# Fitting a nanobody to the helices and loop of NIF3

How does a binder hold on to a surface that mixes charged, polar and oily groups? Every polar atom it covers gives up water and needs a new partner, while nonpolar patches call for a close fit in shape. That is the problem at this site, built from helices and a loop, on NGG1p interacting factor NIF3 from an Alphaproteobacteria bacterium.

Target sequence: MSKWLDSYRVTIFVPLDALEDFILTVSPHIPAFLGTYDHVCWWSENGIEQSRKVKDGVIKRVPCARFECSLPYDEKKVTAFIETAVKPAHPWEEPVIVIQETKNLSPA

Starting nanobody (VHH) sequence: QVQLQESGGGLVQPGGSLRLSCAASGDIFKFKISGWYRQSPGKQRELVATIIKNGIAEHVYSVKGRFTISRENAKNAWYLQMNSLKPEDTGVYYCHAREPRKPGSWGQGTQVTVSS

Backbone model:
Amino acid sequence: MSKWLDSYRVTIFVPLDALEDFILTVSPHIPAFLGTYDHVCWWSENGIEQSRKVKDGVIKRVPCARFECSLPYDEKKVTAFIETAVKPAHPWEEPVIVIQETKNLSPA
Amino acid sequence: QVQLQESGGGLVQPGGSLRLSCAASGDIFKFKISGWYRQSPGKQRELVATIIKNGIAEHVYSVKGRFTISRENAKNAWYLQMNSLKPEDTGVYYCHAREPRKPGSWGQGTQVTVSS
Repeated sequence: MSKWLDSYRVTIFVPLDALEDFILTVSPHIPAFLGTYDHVCWWSENGIEQSRKVKDGVIKRVPCARFECSLPYDEKKVTAFIETAVKPAHPWEEPVIVIQETKNLSPA
Repeated sequence: QVQLQESGGGLVQPGGSLRLSCAASGDIFKFKISGWYRQSPGKQRELVATIIKNGIAEHVYSVKGRFTISRENAKNAWYLQMNSLKPEDTGVYYCHAREPRKPGSWGQGTQVTVSS
């Protein structure tokens, strides 16, 4: 019987030219949570991130992947994942990171 | 502008070892992620290993346990220790580094040939 698990969905926008090294570096830190598999993540590669550094005046558009994973409903674990793996591996100093409260369905 | 130079490639027999070095010019504080890629004949360039500024190192499955990436911040350098080499490890090895908001920088490559 499947379980409804409280979770956090983490979404990170990653420039395409950095995607492979980001995934290799970050995915080992995704624990077995939804079943017997760890490293569980997914992404789509058809996105664009637009930004402007305040007072620079230059709009930049960067081809980006939307990278996602689910983590246990534990703010401490999510914080550790972001601060020790995601941010250090991300090519930008201020990456866009979205955290959503979610339910995941996993084996009982 | 960061420039990268590989060294340490060569011809080695199966089961042998090599140590690759990548020397970087320029400002080390700009590198968030450093790594090694390789390109075998007739194939696309593929990631081998990464190391980030805080020392976390990761290796692709095919080399895990045999290869070890390391970083020496004082020398603006990182290394790939390659043990238990196999013929399928043959290829040109490139070092790679990425600065924030910039395209990655590549070395010119060093040939590794594993053959009896």

All structures and outcomes here are model predictions, and none comes from an experiment. Numbering runs sequentially along each chain, without an antibody scheme. Each step changes the nanobody and is compared with the reference, the best design so far.

## CDR1, CDR2 and the start of CDR3

Problem 1. What follows from K32->N/T50->I/N54->D, spanning CDR1 and CDR2?

Solution. The set is predicted to destabilize the complex, so the starting design stays the reference. There, K32 hydrogen-bonds to the backbone of target K87, H90 and W92, T50 to target T25, and N54 to the backbone of target T84. Asparagine lacks lysine's reach and charge, and isoleucine and aspartate side chains cannot donate such bonds. Any of these losses could matter, but the variant cannot be placed reliably, so its contacts are unknown.

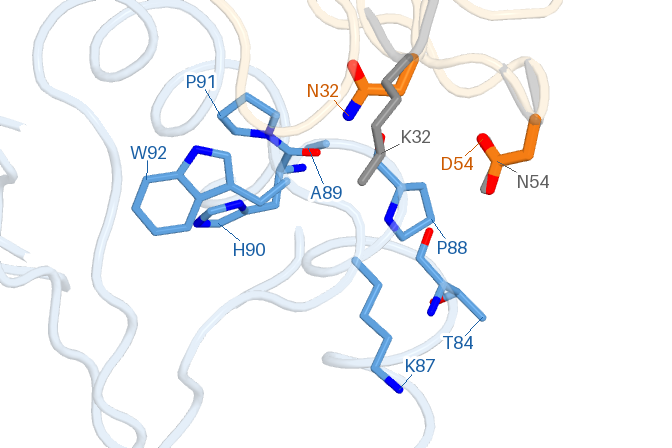
K32->N/N54->D laid onto the earlier pose near target T84, K87, H90 and W92, with old side chains gray, new ones orange and target residues blue. Dashes in these pictures mark polar contacts in a single prediction; the text follows the consensus of the predictions, so the two can differ.

Problem 2. How does the CDR2 pair K53->R/E58->Q fare?

Solution. It is predicted to destabilize the complex and is dropped. In the reference, K53 has no lasting target contact, while E58 rests against target L24, T25 and P28. Both changes are chemically modest, yet the variant's position is uncertain, and we cannot divide the blame.

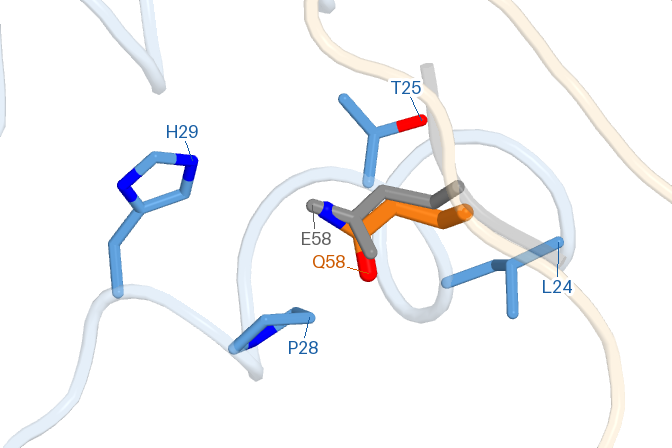
E58->Q beside target L24, T25, P28 and H29.

Problem 3. What about K32->Y/E58->L/R98->Y, one change in each CDR?

Solution. The predicted complex is destabilized, and the reference stands. Besides replacing K32 and E58, this step removes R98, which forms a salt bridge with target D17 and lies against target A18 and P91. Uncharged replacements may be unable to reproduce the polar contacts, though no dependable pose emerges to confirm it.

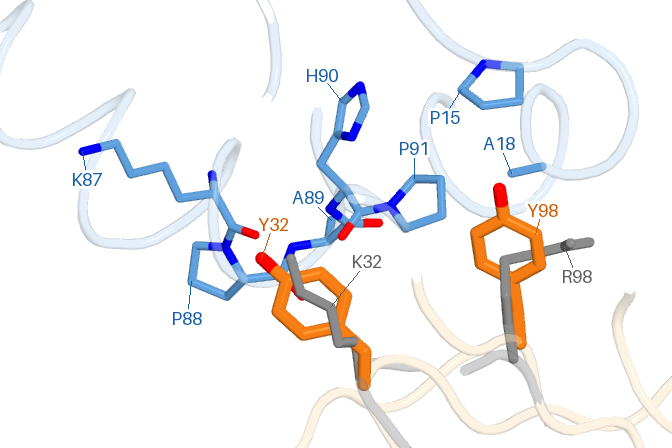
K32->Y/R98->Y laid onto the earlier pose, with target P15, A18 and K87 through P91.

Problem 4. Suppose we pair K53->R/R98->V, in CDR2 and CDR3?

Solution. This pair is predicted to destabilize the complex and is not kept. Valine cannot make the salt bridge from R98 to target D17, a plausible cost in this setting. Its own contacts are unresolved.

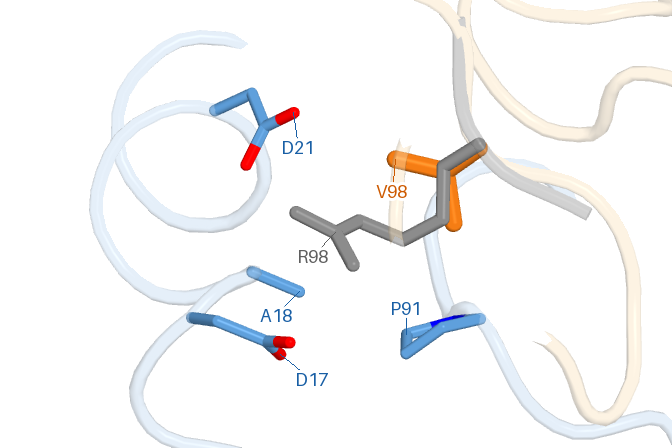
R98->V laid onto the earlier pose, with target D17, A18, D21 and P91.

Problem 5. What does K53->R do alone?

Solution. Even alone, it is predicted to destabilize the complex, and the reference holds. The charge is preserved and K53 has no steady contact to lose, yet the variant finds no convincing placement. The contacts do not explain this result.

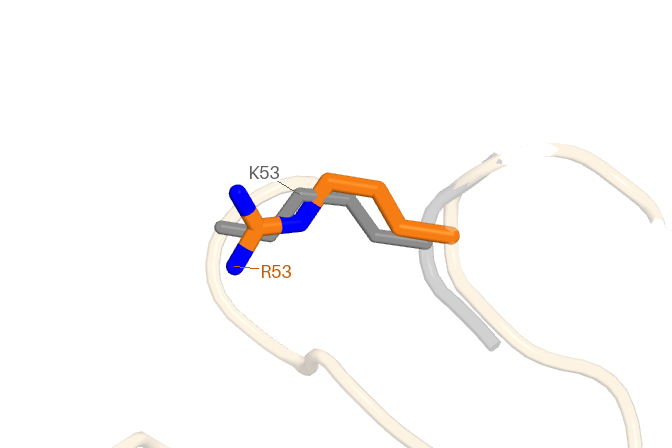
K53->R, with no target residue close enough to draw.

## CDR3 and the target loop

Problem 6. Where does K32->N/I56->V/R101->I, again touching every CDR, take us?

Solution. These changes are predicted to destabilize the complex and are set aside. In the reference, I56 leans on target H29, while R101 lies against target W92 and shares a backbone-to-backbone hydrogen bond with target P91. The new contacts are uncertain. Losing K32 is again a suspect, but it is not isolated.

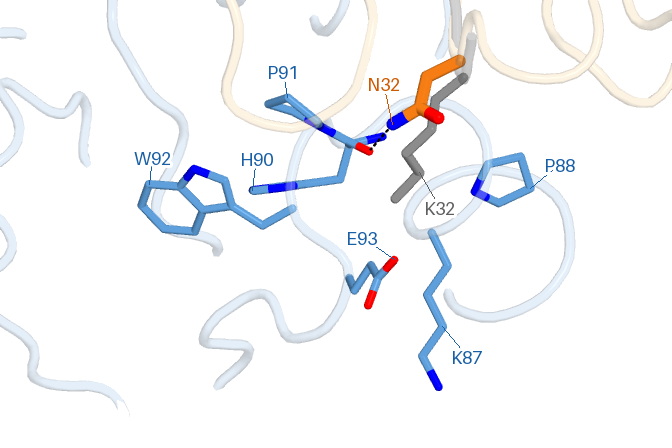
K32->N beside target K87, P88 and H90 through E93.

Problem 7. And if the only change is R101->L, in CDR3?

Solution. Predicted stability is about the same, so the reference stays. Leucine keeps both the backbone bond to target P91 and the contact with target W92. Position 101 apparently does not need a positive charge, which makes sense for a bond made by the main chain.

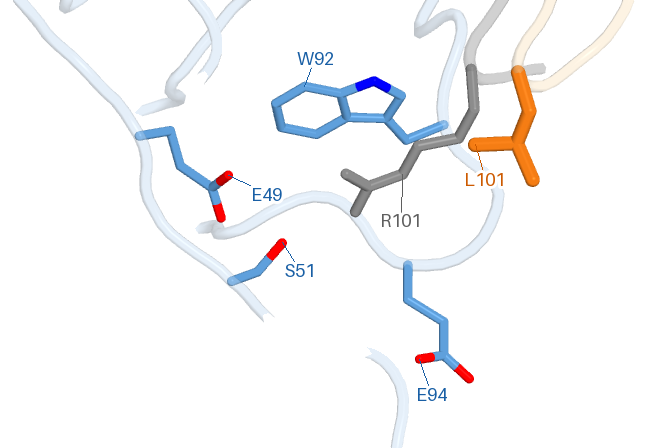
R101->L with target E49, S51, W92 and E94.

Problem 8. What happens with K53->R/R98->V/R101->D, across CDR2 and CDR3?

Solution. The combination is predicted to stabilize the complex greatly and becomes the reference. The nanobody shifts its pose. R53 now forms a salt bridge with target E93, V98 gives up target D17 and just grazes target P88 through P91, and D101 keeps the backbone bond to target P91 without lying against W92.

Unchanged residues find new partners too. I33 moves from target D21 to P88, and framework Y37 meets target L24 and hydrogen-bonds to target T25. K32 keeps its hydrogen bonds but loses its packing against target H90 and P91.

Only R101->D separates this design from that of step 4, so it makes the difference in this background, although it is never tried alone. Perhaps it favors the shifted pose, in which R53 has a partner.

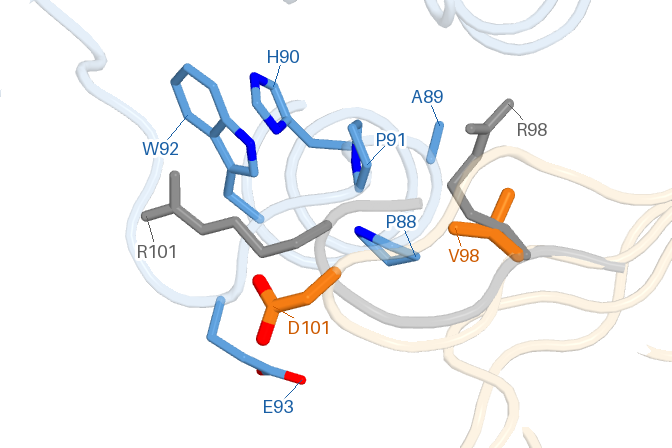
R98->V/R101->D, with the old binder laid onto the new pose, beside target P88 through E93.

## CDR1 and CDR2 along the helices

Problem 9. How does this reference respond to K32->H/E58->N, in CDR1 and CDR2?

Solution. The pair is predicted to destabilize the complex severely and is discarded. In the reference, K32 still bonds to the target backbone, and E58 hydrogen-bonds to target H29 and T84. Both replacements are shorter, and mostly neutral histidine is a poor stand-in for an ammonium group among carbonyl oxygens. This remains an inference, since the variant has no trustworthy pose.

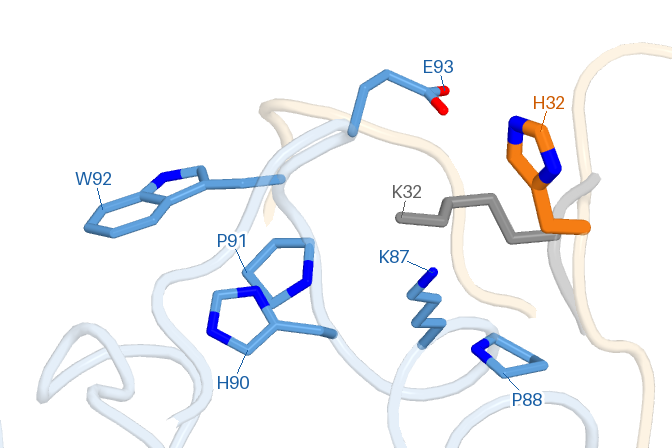
K32->H laid onto the earlier pose, with target K87, P88 and H90 through E93.

Problem 10. What should we expect from I33->N/I52->L, in the same two loops?

Solution. A large destabilization is predicted, so both isoleucines stay. N33 still touches target P88, and L52 still touches target T84 and P88. Elsewhere V98 gains target A89, but L47 loses target T25, and both the R53 salt bridge and the P100 contact with target E93 disappear. A polar amide against proline, or different branching at 52, may unsettle the wider fit.

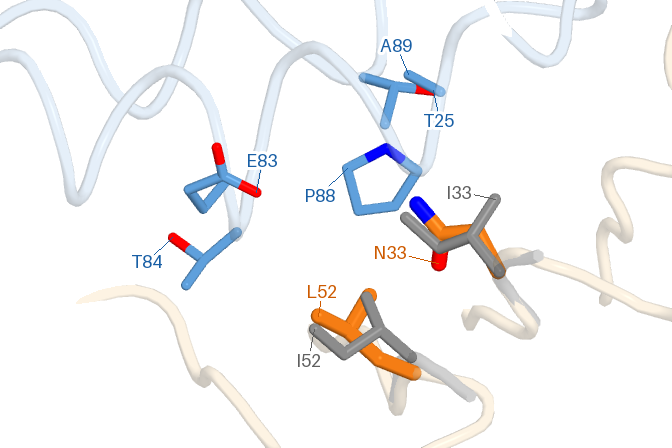
I33->N/I52->L with target T25, E83, T84, P88 and A89.

Problem 11. What does a negative charge in CDR2, I56->E, do?

Solution. It leaves predicted stability essentially unchanged and is not adopted. Either side chain only brushes target T84, so the charge can probably stay in water. E58 loses its hydrogen bond to target H29 at no evident cost.

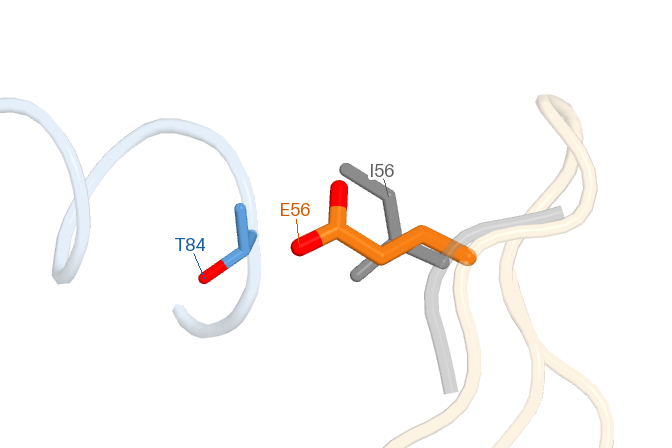
I56->E beside target T84.

Problem 12. How do R53->N/I56->K/D101->E, in CDR2 and CDR3, add up?

Solution. Together they are predicted to destabilize the complex, and the reference remains. N53 loses the salt bridge to target E93. E101 keeps its bond to target P91 and reaches target W92 and the E93 backbone, but brings its negative charge close to that of E93. Meanwhile K56 settles against target T84, K32 gains a salt bridge to target E93, and E58 loses its bond to target H29. The lost bridge and the repulsion may outweigh the gains.

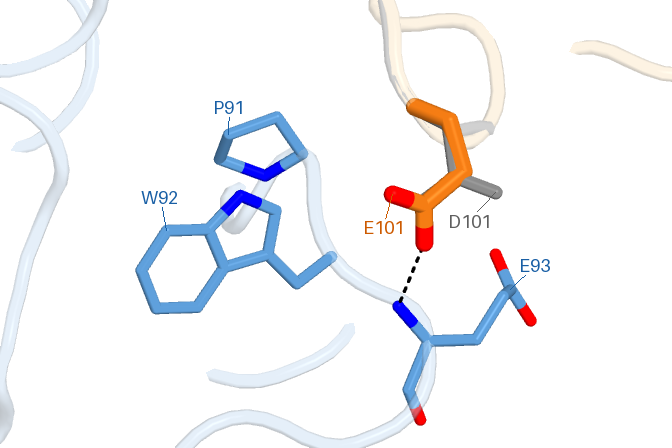
D101->E with target P91, W92 and E93.

Problem 13. What comes of F29->S/E58->Q, in CDR1 and CDR2?

Solution. This pair is predicted to stabilize the complex and gives the new reference. Binder position 29 has no steady target contact before or after. Q58 still lies against target H29 and hydrogen-bonds to target T84, though no longer to H29, and I56 draws closer to target T84. A neutral amide may be cheaper to bury than a carboxylate, but neither change can claim the credit alone.

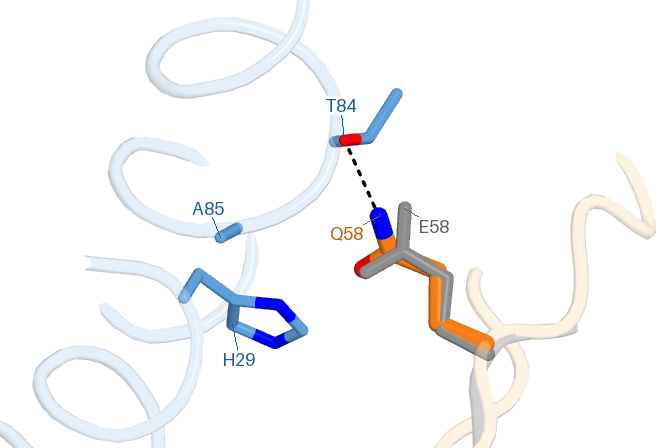
E58->Q with target H29, T84 and A85.

## The rim and center of the interface

Problem 14. What if CDR3 takes P100->I/D101->L/G104->S?

Solution. The trio is predicted to destabilize the complex strongly and is left behind. I100 meets target E93, where proline only skims P91, and L101 keeps the backbone bond to target P91. S104 turns a faint contact with target D21 into a hydrogen bond, while framework W106 loses target L24. These contacts hardly explain so large an effect. Proline and glycine may shape the loop, or the loss of aspartate may matter.

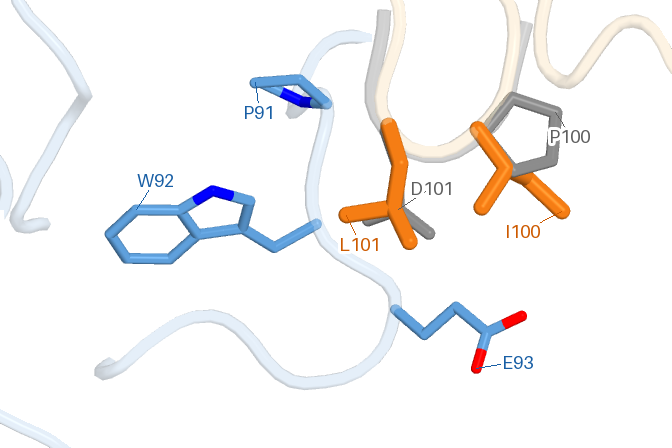
P100->I/D101->L with target P91, W92 and E93.

Problem 15. What does moving one methyl group in CDR1, I33->L, do?

Solution. The change is predicted to stabilize the complex and joins the reference. Leucine keeps the contact with target P88 and adds target A89. V98 also gains target A89, while binder H96 loses a hydrogen bond to target D21. Leucine's shape probably fits this small nonpolar patch more closely.

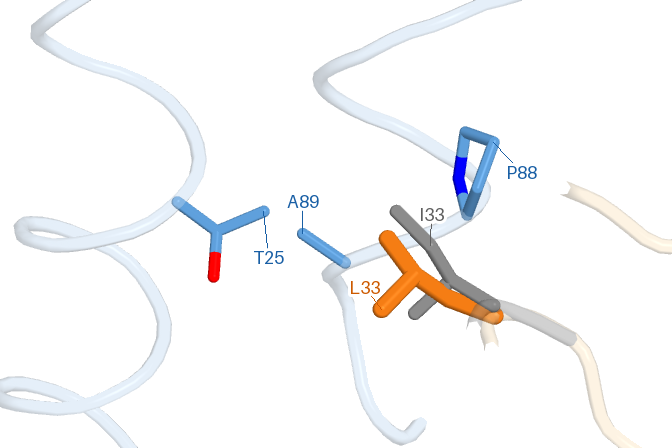
I33->L with target T25, P88 and A89.

Problem 16. How does Q58->I/P100->V, in CDR2 and CDR3, compare?

Solution. The pair is predicted neither to stabilize nor to destabilize the complex appreciably, so the reference is retained. I58 stays against target H29 and trades the hydrogen bond to target T84 for packing, which may compensate. V100 touches target E93, as P100 does in this reference.

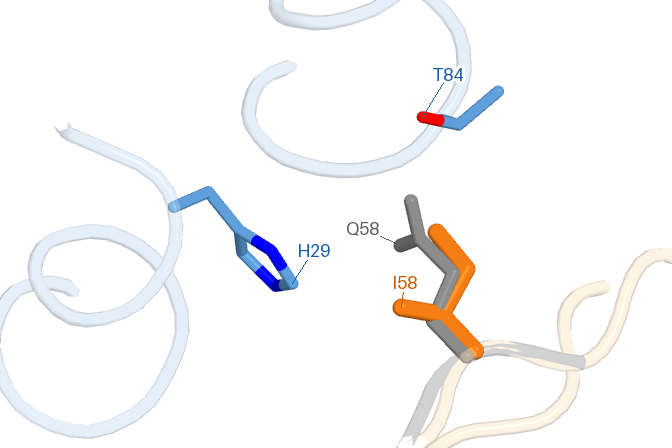
Q58->I with target H29 and T84.

## The whole interface

The best design comes from step 15. It carries F29->S/I33->L/K53->R/E58->Q/R98->V/R101->D, and its complex is predicted to be far more stable than the starting one, with a confidently modelled interface.

Final sequence: QVQLQESGGGLVQPGGSLRLSCAASGDISKFKLSGWYRQSPGKQRELVATIIRNGIAQHVYSVKGRFTISRENAKNAWYLQMNSLKPEDTGVYYCHAVEPDKPGSWGQGTQVTVSS

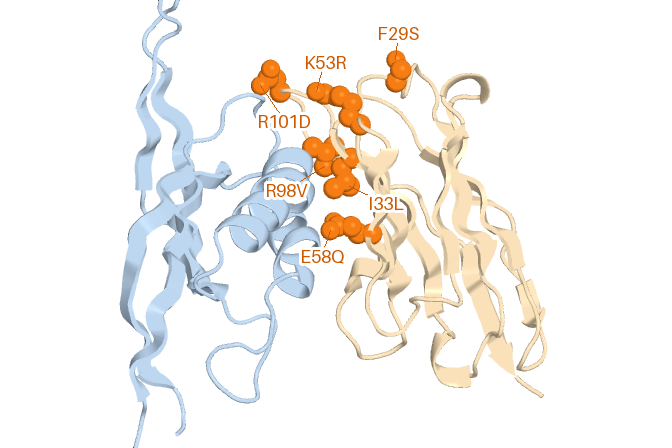
The final complex, with the target pale blue, the binder pale orange and side chains that differ from the start as orange spheres.

So what does this target want? At its loop, the predictions favor a lysine at binder position 32 donating hydrogen bonds to the backbone of target K87, H90 and W92. They also favor R53, V98 and D101 as a set, with arginine bridging to target E93 and the main chain at 101 bonding to target P91.

Along the helices, they favor nonpolar side chains around target P88 and A89, supplied by L33, I52 and V98. Framework Y37, L47 and W106 cover the target stretch from D21 to P28. Binder position 58 appears to accept an uncharged side chain, amide or aliphatic, against target H29 and T84, and position 56 tolerates a negative charge.

The predictions argue against replacing K32, making position 33 polar, extending an acid toward target E93, or replacing P100, D101 and G104 together, though each warning rests on grouped changes. They also favor judging a change in context, since R53 is predicted to destabilize the starting complex and yet belongs to the best one.